Q: What are the two sequences?

A: The target is cytochrome C from Alphaproteobacteria: MTTYKAIFSGLALLGLAACSDNFESADATNNAAVADGKILYNEHCASCHGEDLKGEPNWRVANEDGTLPAPPQDDSGHTWHHPDTLLFNYTKGGGASIAPEGFKSNMPGFKDTLSDSDIWATLSYIKSRWSIASQARQARMNKTP

The starting design is an 85-residue minibinder: MSLLELFLEKMKEQLKKNNVEEAQDLVIDYFIEEKGITEEEYMKIIVELIEEEPELFKEFYNEFVSGKGVSLEEFRDHLYSIFQI

Q: Where does the binder sit?

A: Its helix 2 presents acidic side chains to the target's R60, R137 and R140. Helices 3 and 5 and the tail lie around the target's histidines H78, H81 and H82, and reach its P100 and F103. Every structure and outcome here is a computed prediction, with nothing measured in a lab. Each trial is compared with the parent sequence, meaning the best design so far.

Q: Does E21W weaken or strengthen the binder's grip?

A: It is predicted to weaken it. The binder's E21, in helix 2, forms a salt bridge with the target's R60. Tryptophan still rests against that arginine but cannot pair with its charge, a likely cost. The binder's D77 also loses its hold on the target's A62 and L68.

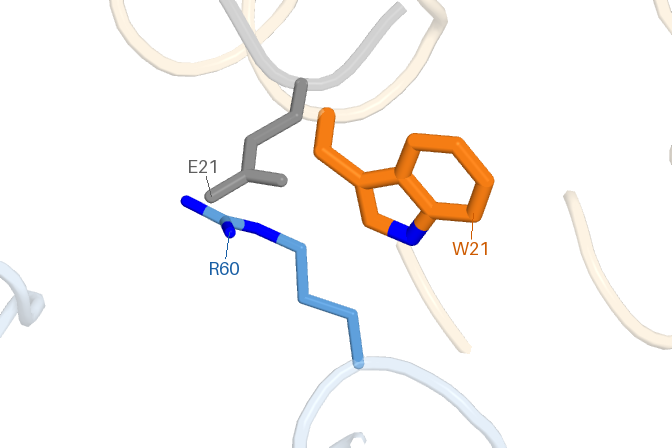
E21W beside the target's R60, with the old side chain gray, the new one orange and target residues blue. These views use one predicted model apiece and draw its polar contacts as dashes; only those that persist from model to model count as bonds in the text.

Q: Does E33K+I85M disrupt association with the target?

A: Yes, the modelled association suffers. Reversing the charge at 33 in helix 2 removes salt bridges to the target's R137 and R140. At the binder's tip, methionine keeps isoleucine's contacts, adds the target's L86, and makes backbone hydrogen bonds to its Q73 and T79. The charge reversal is the likelier culprit, though neither substitution is tested alone.

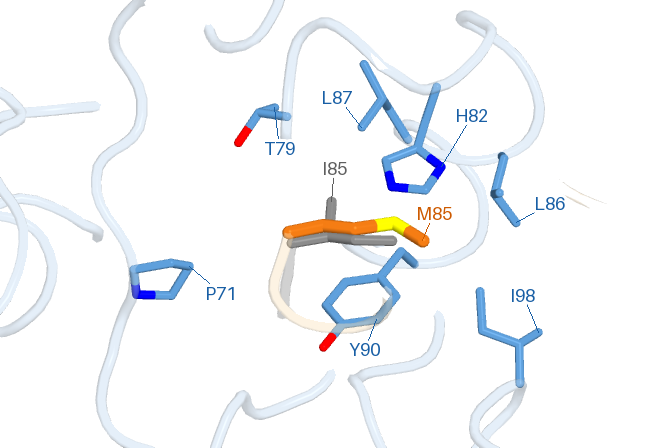
I85M among the target's T79, H82, L86, L87 and Y90.

Q: True or false: D77F boosts affinity.

A: False; predicted affinity falls. The binder's D77, in helix 5, hydrogen-bonds to the backbone of the target's A62. Phenylalanine lies against the target's W59, R60 and L68 but cannot make that bond. Helix 2 loses contacts too, including the salt bridge from D25 to the target's R60.

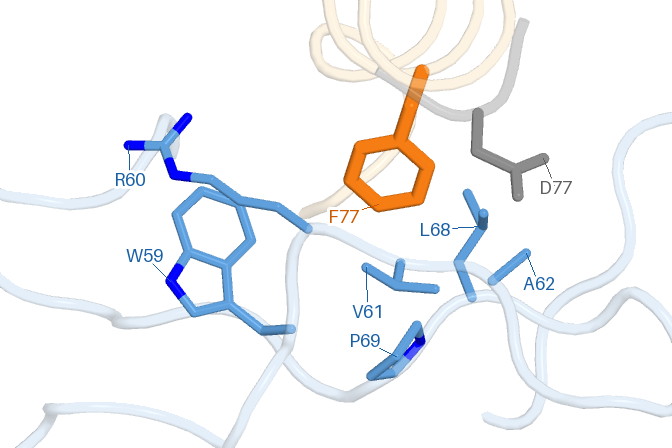
D77F near the target's W59, R60, A62 and L68.

Q: Does D77E loosen or tighten the grip?

A: It loosens the predicted grip. Glutamate keeps the charge and still touches the target's L68, yet the same hydrogen bond and salt bridge disappear. Aspartate's short reach seems to matter as well as its chemistry.

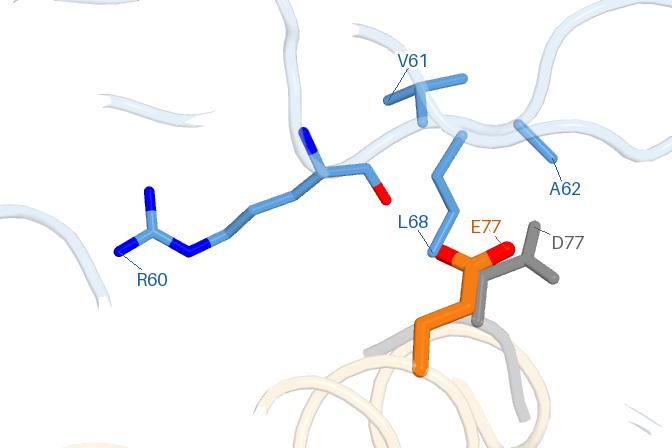
D77E beside the target's R60, A62 and L68.

Q: Does Y80I disrupt association?

A: Yes, severely, in the prediction. The binder's Y80, in helix 5, lies against the target's P100 and F103. With isoleucine the binder has no reliable placement, so its contacts cannot be read. A side chain branched so near the backbone may suit this helical position poorly.

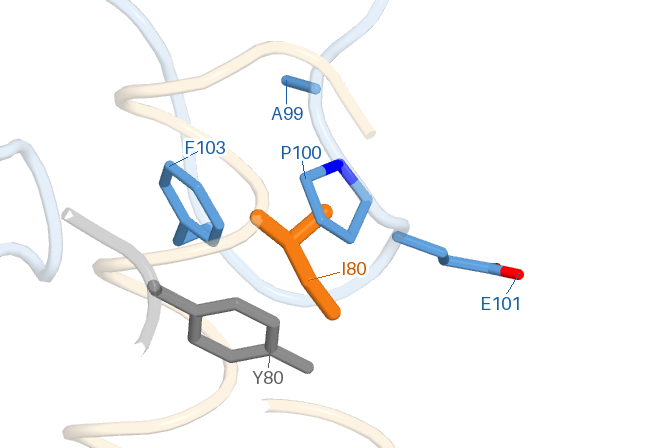
Y80I, overlaid on the parent's pose, near the target's P100 and F103.

Q: True or false: I32L raises affinity.

A: True, predicted affinity rises. This helix 2 position trades contact with the target's M141 for contact with its H81. Leucine is similarly hydrophobic but branches farther out, which may fit the histidine ring better. I32L enters the parent sequence.

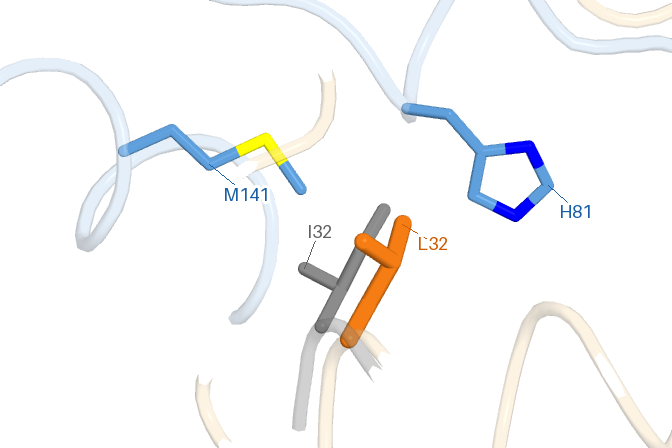
I32L with the target's H81 and M141.

Q: Does I28M+V70M weaken or strengthen the grip?

A: The computed grip weakens. Methionine at 28 in helix 2 keeps contact with the target's H81 and adds its H78, while loop position 70 has no lasting target contact either way. These contacts do not explain the decline, and either substitution could be responsible.

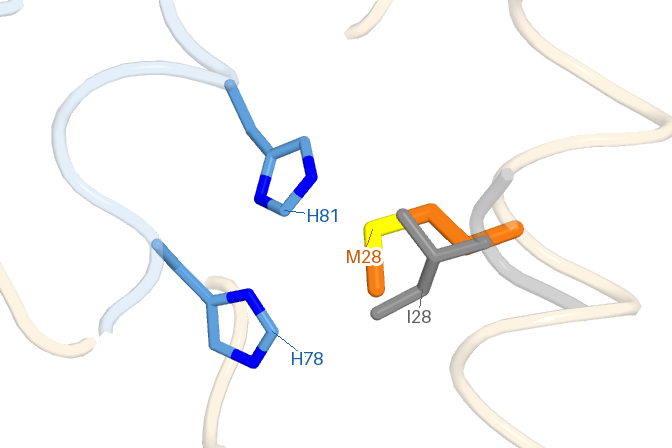
I28M beside the target's H78 and H81.

Q: Is association disrupted by I82K?

A: Yes, it is predicted to suffer greatly. The binder's I82, in helix 5, nestles among the target's H78, H81 and H82, with a backbone hydrogen bond to the last. Lysine leaves no dependable binding arrangement, plausibly because its charge is hard to bury among those rings.

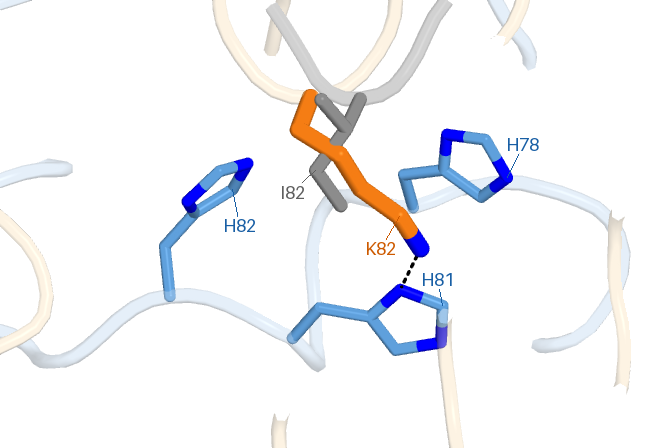
I82K among the target's H78, H81 and H82.

Q: True or false: Y80E boosts affinity.

A: False; modelled affinity drops, though less than with isoleucine. Glutamate still meets the target's P100 and F103, and helix 3 gains contacts with its I98 and A99, but the binder's Q84 loses the target's W59. A ring is evidently not essential for docking, although it probably covers this nonpolar patch better.

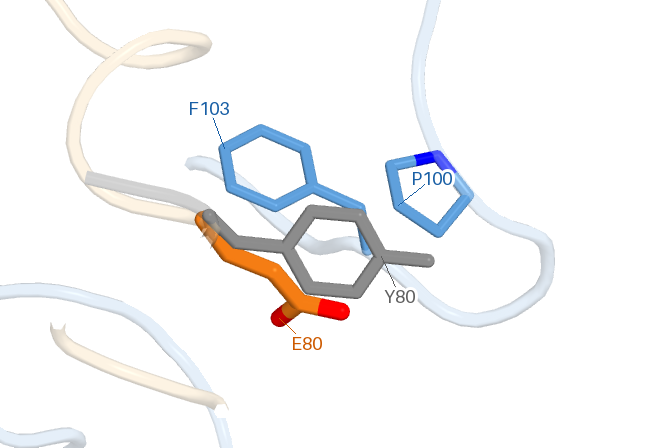
Y80E against the target's P100 and F103.

Q: Does S81Y+I85Y loosen or tighten the grip?

A: It greatly loosens the predicted grip, and no convincing complex emerges. The binder's small S81, in helix 5, sits against the target's W59 and R60 and hydrogen-bonds to its H78. The binder's I85 fits among the target's T79, H82, L86, L87 and Y90. Tyrosine could crowd either spot, but the effects cannot be separated.

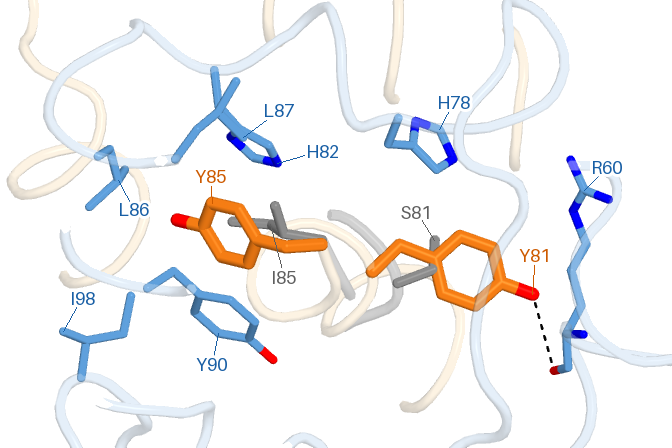
S81Y+I85Y near the target's R60, H78, H82, L87 and Y90.

Q: Does Q24Y+E51Y disrupt association?

A: No, the prediction favors association. Position 24 in helix 2 only grazes the target before and after. At 51 in helix 3, a hydrogen bond to the backbone of the target's E101 gives way to tyrosine packing against that residue, and removing an acid near another acid may help. The binder's L32 also picks up the target's M141. Both substitutions join the parent sequence, with the credit unresolved in this trial.

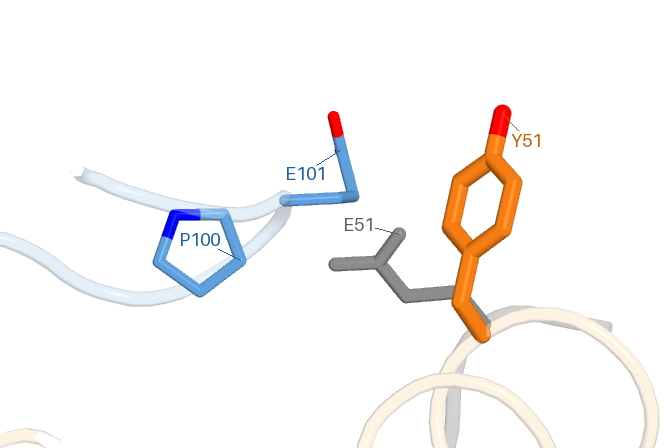
E51Y beside the target's P100 and E101.

Q: True or false: E39S increases affinity.

A: True, computed affinity increases. The binder's E39, in helix 3, leans on the target's H82 and P83. Serine gives up the proline but hydrogen-bonds to the histidine. The binder's E40 now reaches the target's L86, and its I82 regains the target's H82, though a few other contacts fade. A small polar group may allow a closer fit. E39S is carried forward.

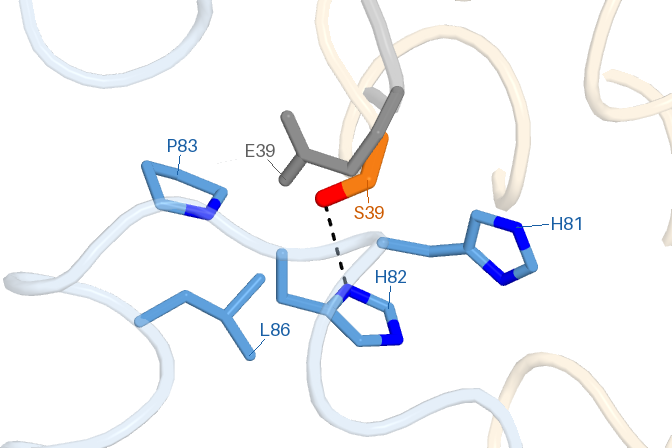
E39S near the target's H82, P83 and L86.

Q: Does the reversal Y24Q weaken or strengthen the grip?

A: Neither; the predicted grip is essentially unchanged. Tyrosine has no persistent target contact here, and glutamine only brushes the target's R60 and H78. This suggests that E51Y supplied the earlier pair's gain. The parent sequence keeps Y24.

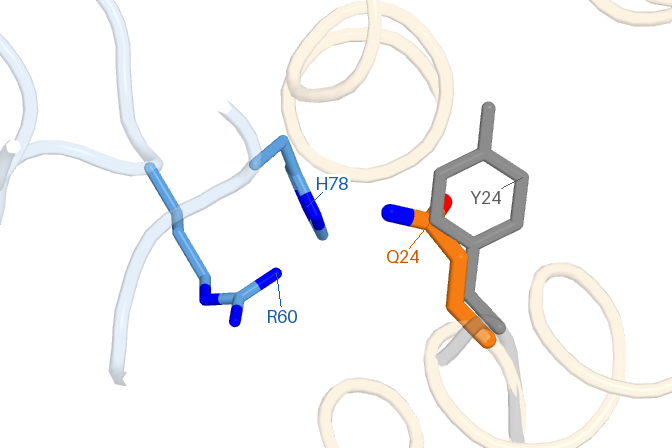
Y24Q near the target's R60 and H78.

Q: Does F83L disrupt association?

A: Yes, the modelled association is poorer. At this helix 5 position, both residues touch the target's P100 and F103, so the contacts give no clear explanation. A flat aromatic ring may meet those two rings better than leucine does.

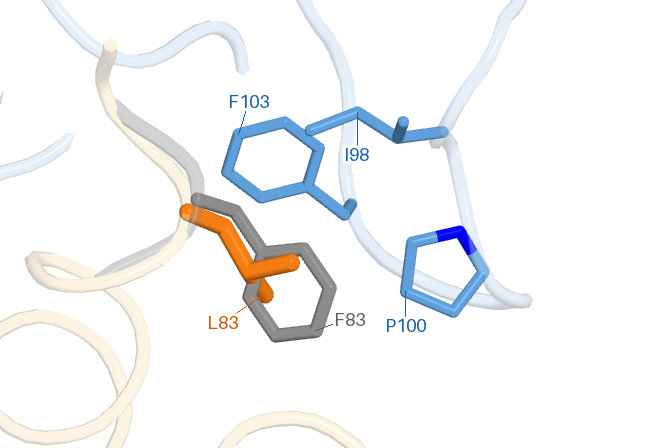
F83L beside the target's I98, P100 and F103.

Q: True or false: I28N boosts affinity.

A: False; predicted affinity falls sharply. Isoleucine rests on the target's H81, whereas asparagine merely skims its H78. The binder's neighboring L32 also loses the target's M141. Despite gains elsewhere, a short polar side chain seems a poor replacement for this hydrophobic contact.

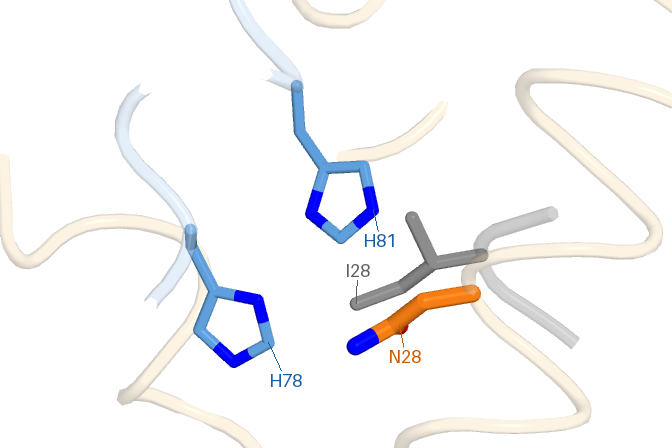
I28N beside the target's H78 and H81.

Q: Does I85E loosen or tighten the grip?

A: The predicted grip is far looser. Isoleucine lies against the target's H82 and Y90, with backbone hydrogen bonds to its Q73 and T79. Glutamate instead hydrogen-bonds to the target's T79 and H82, and through the backbone to its Y90. Those bonds probably cannot repay the cost of putting a charge in a partly hydrophobic pocket.

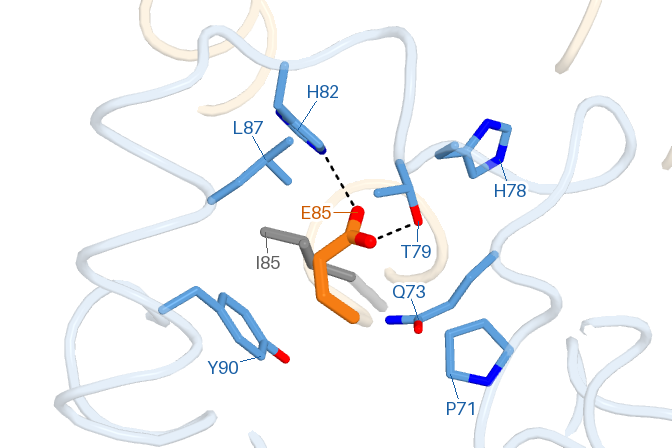
I85E among the target's Q73, T79, H82, L87 and Y90.

Q: Does L32R disrupt association?

A: Yes, heavily, according to the prediction. Arginine keeps the target's M141 but exchanges its H81 for W80, and brings a positive charge close to its R137. The binder's D29 loses its salt bridge to that same arginine. Repulsion and lost histidine packing are both plausible causes.

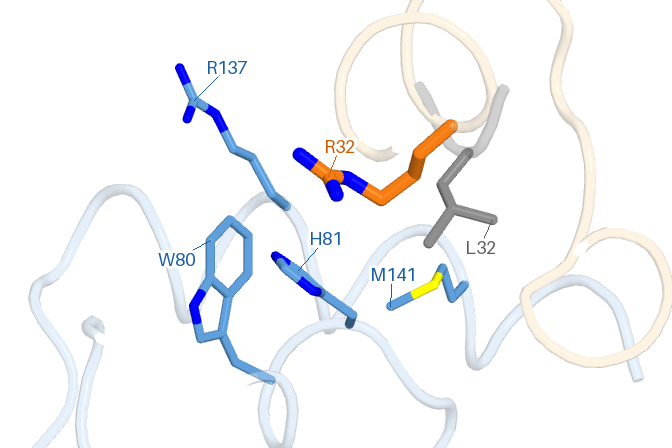
L32R among the target's W80, H81, R137 and M141.

Q: Which design is best overall?

A: The one carrying Q24Y+I32L+E39S+E51Y, which is predicted to bind far better than the start and has a confidently modelled interface: MSLLELFLEKMKEQLKKNNVEEAYDLVIDYFLEEKGITSEEYMKIIVELIYEEPELFKEFYNEFVSGKGVSLEEFRDHLYSIFQI

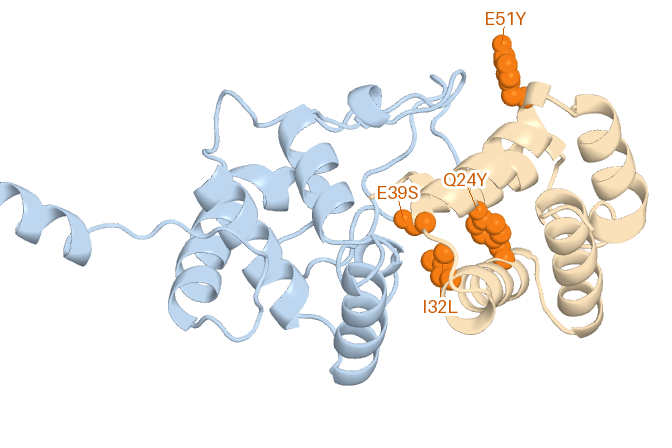
The whole final complex, with the target pale blue, the binder pale orange and side chains that differ from the start as orange spheres.

Q: What does this target want from a binder?

A: The predictions favor hydrophobic side chains around the target's histidines: isoleucine at binder positions 28, 82 and 85, and leucine at 32. They favor aromatic rings at binder positions 80 and 83 for the target's P100 and F103 patch, and probably tyrosine at 51 against its E101.

Acids belong opposite the target's arginines, with the binder's E21 and D25 facing R60, and its D29 and E33 facing R137 and R140. Short polar residues suit the hydrogen-bonding sites: the binder's S39, D77 and, less certainly, S81. Position 24 accepts glutamine or tyrosine.

The predictions argue against charges at binder positions 32, 82 and 85, a short polar residue at 28, isoleucine or glutamate at 80, anything longer than aspartate tried at 77, and giving up salt bridges. An added contact or hydrogen bond is no guarantee of improvement when the side chain suits its surroundings poorly.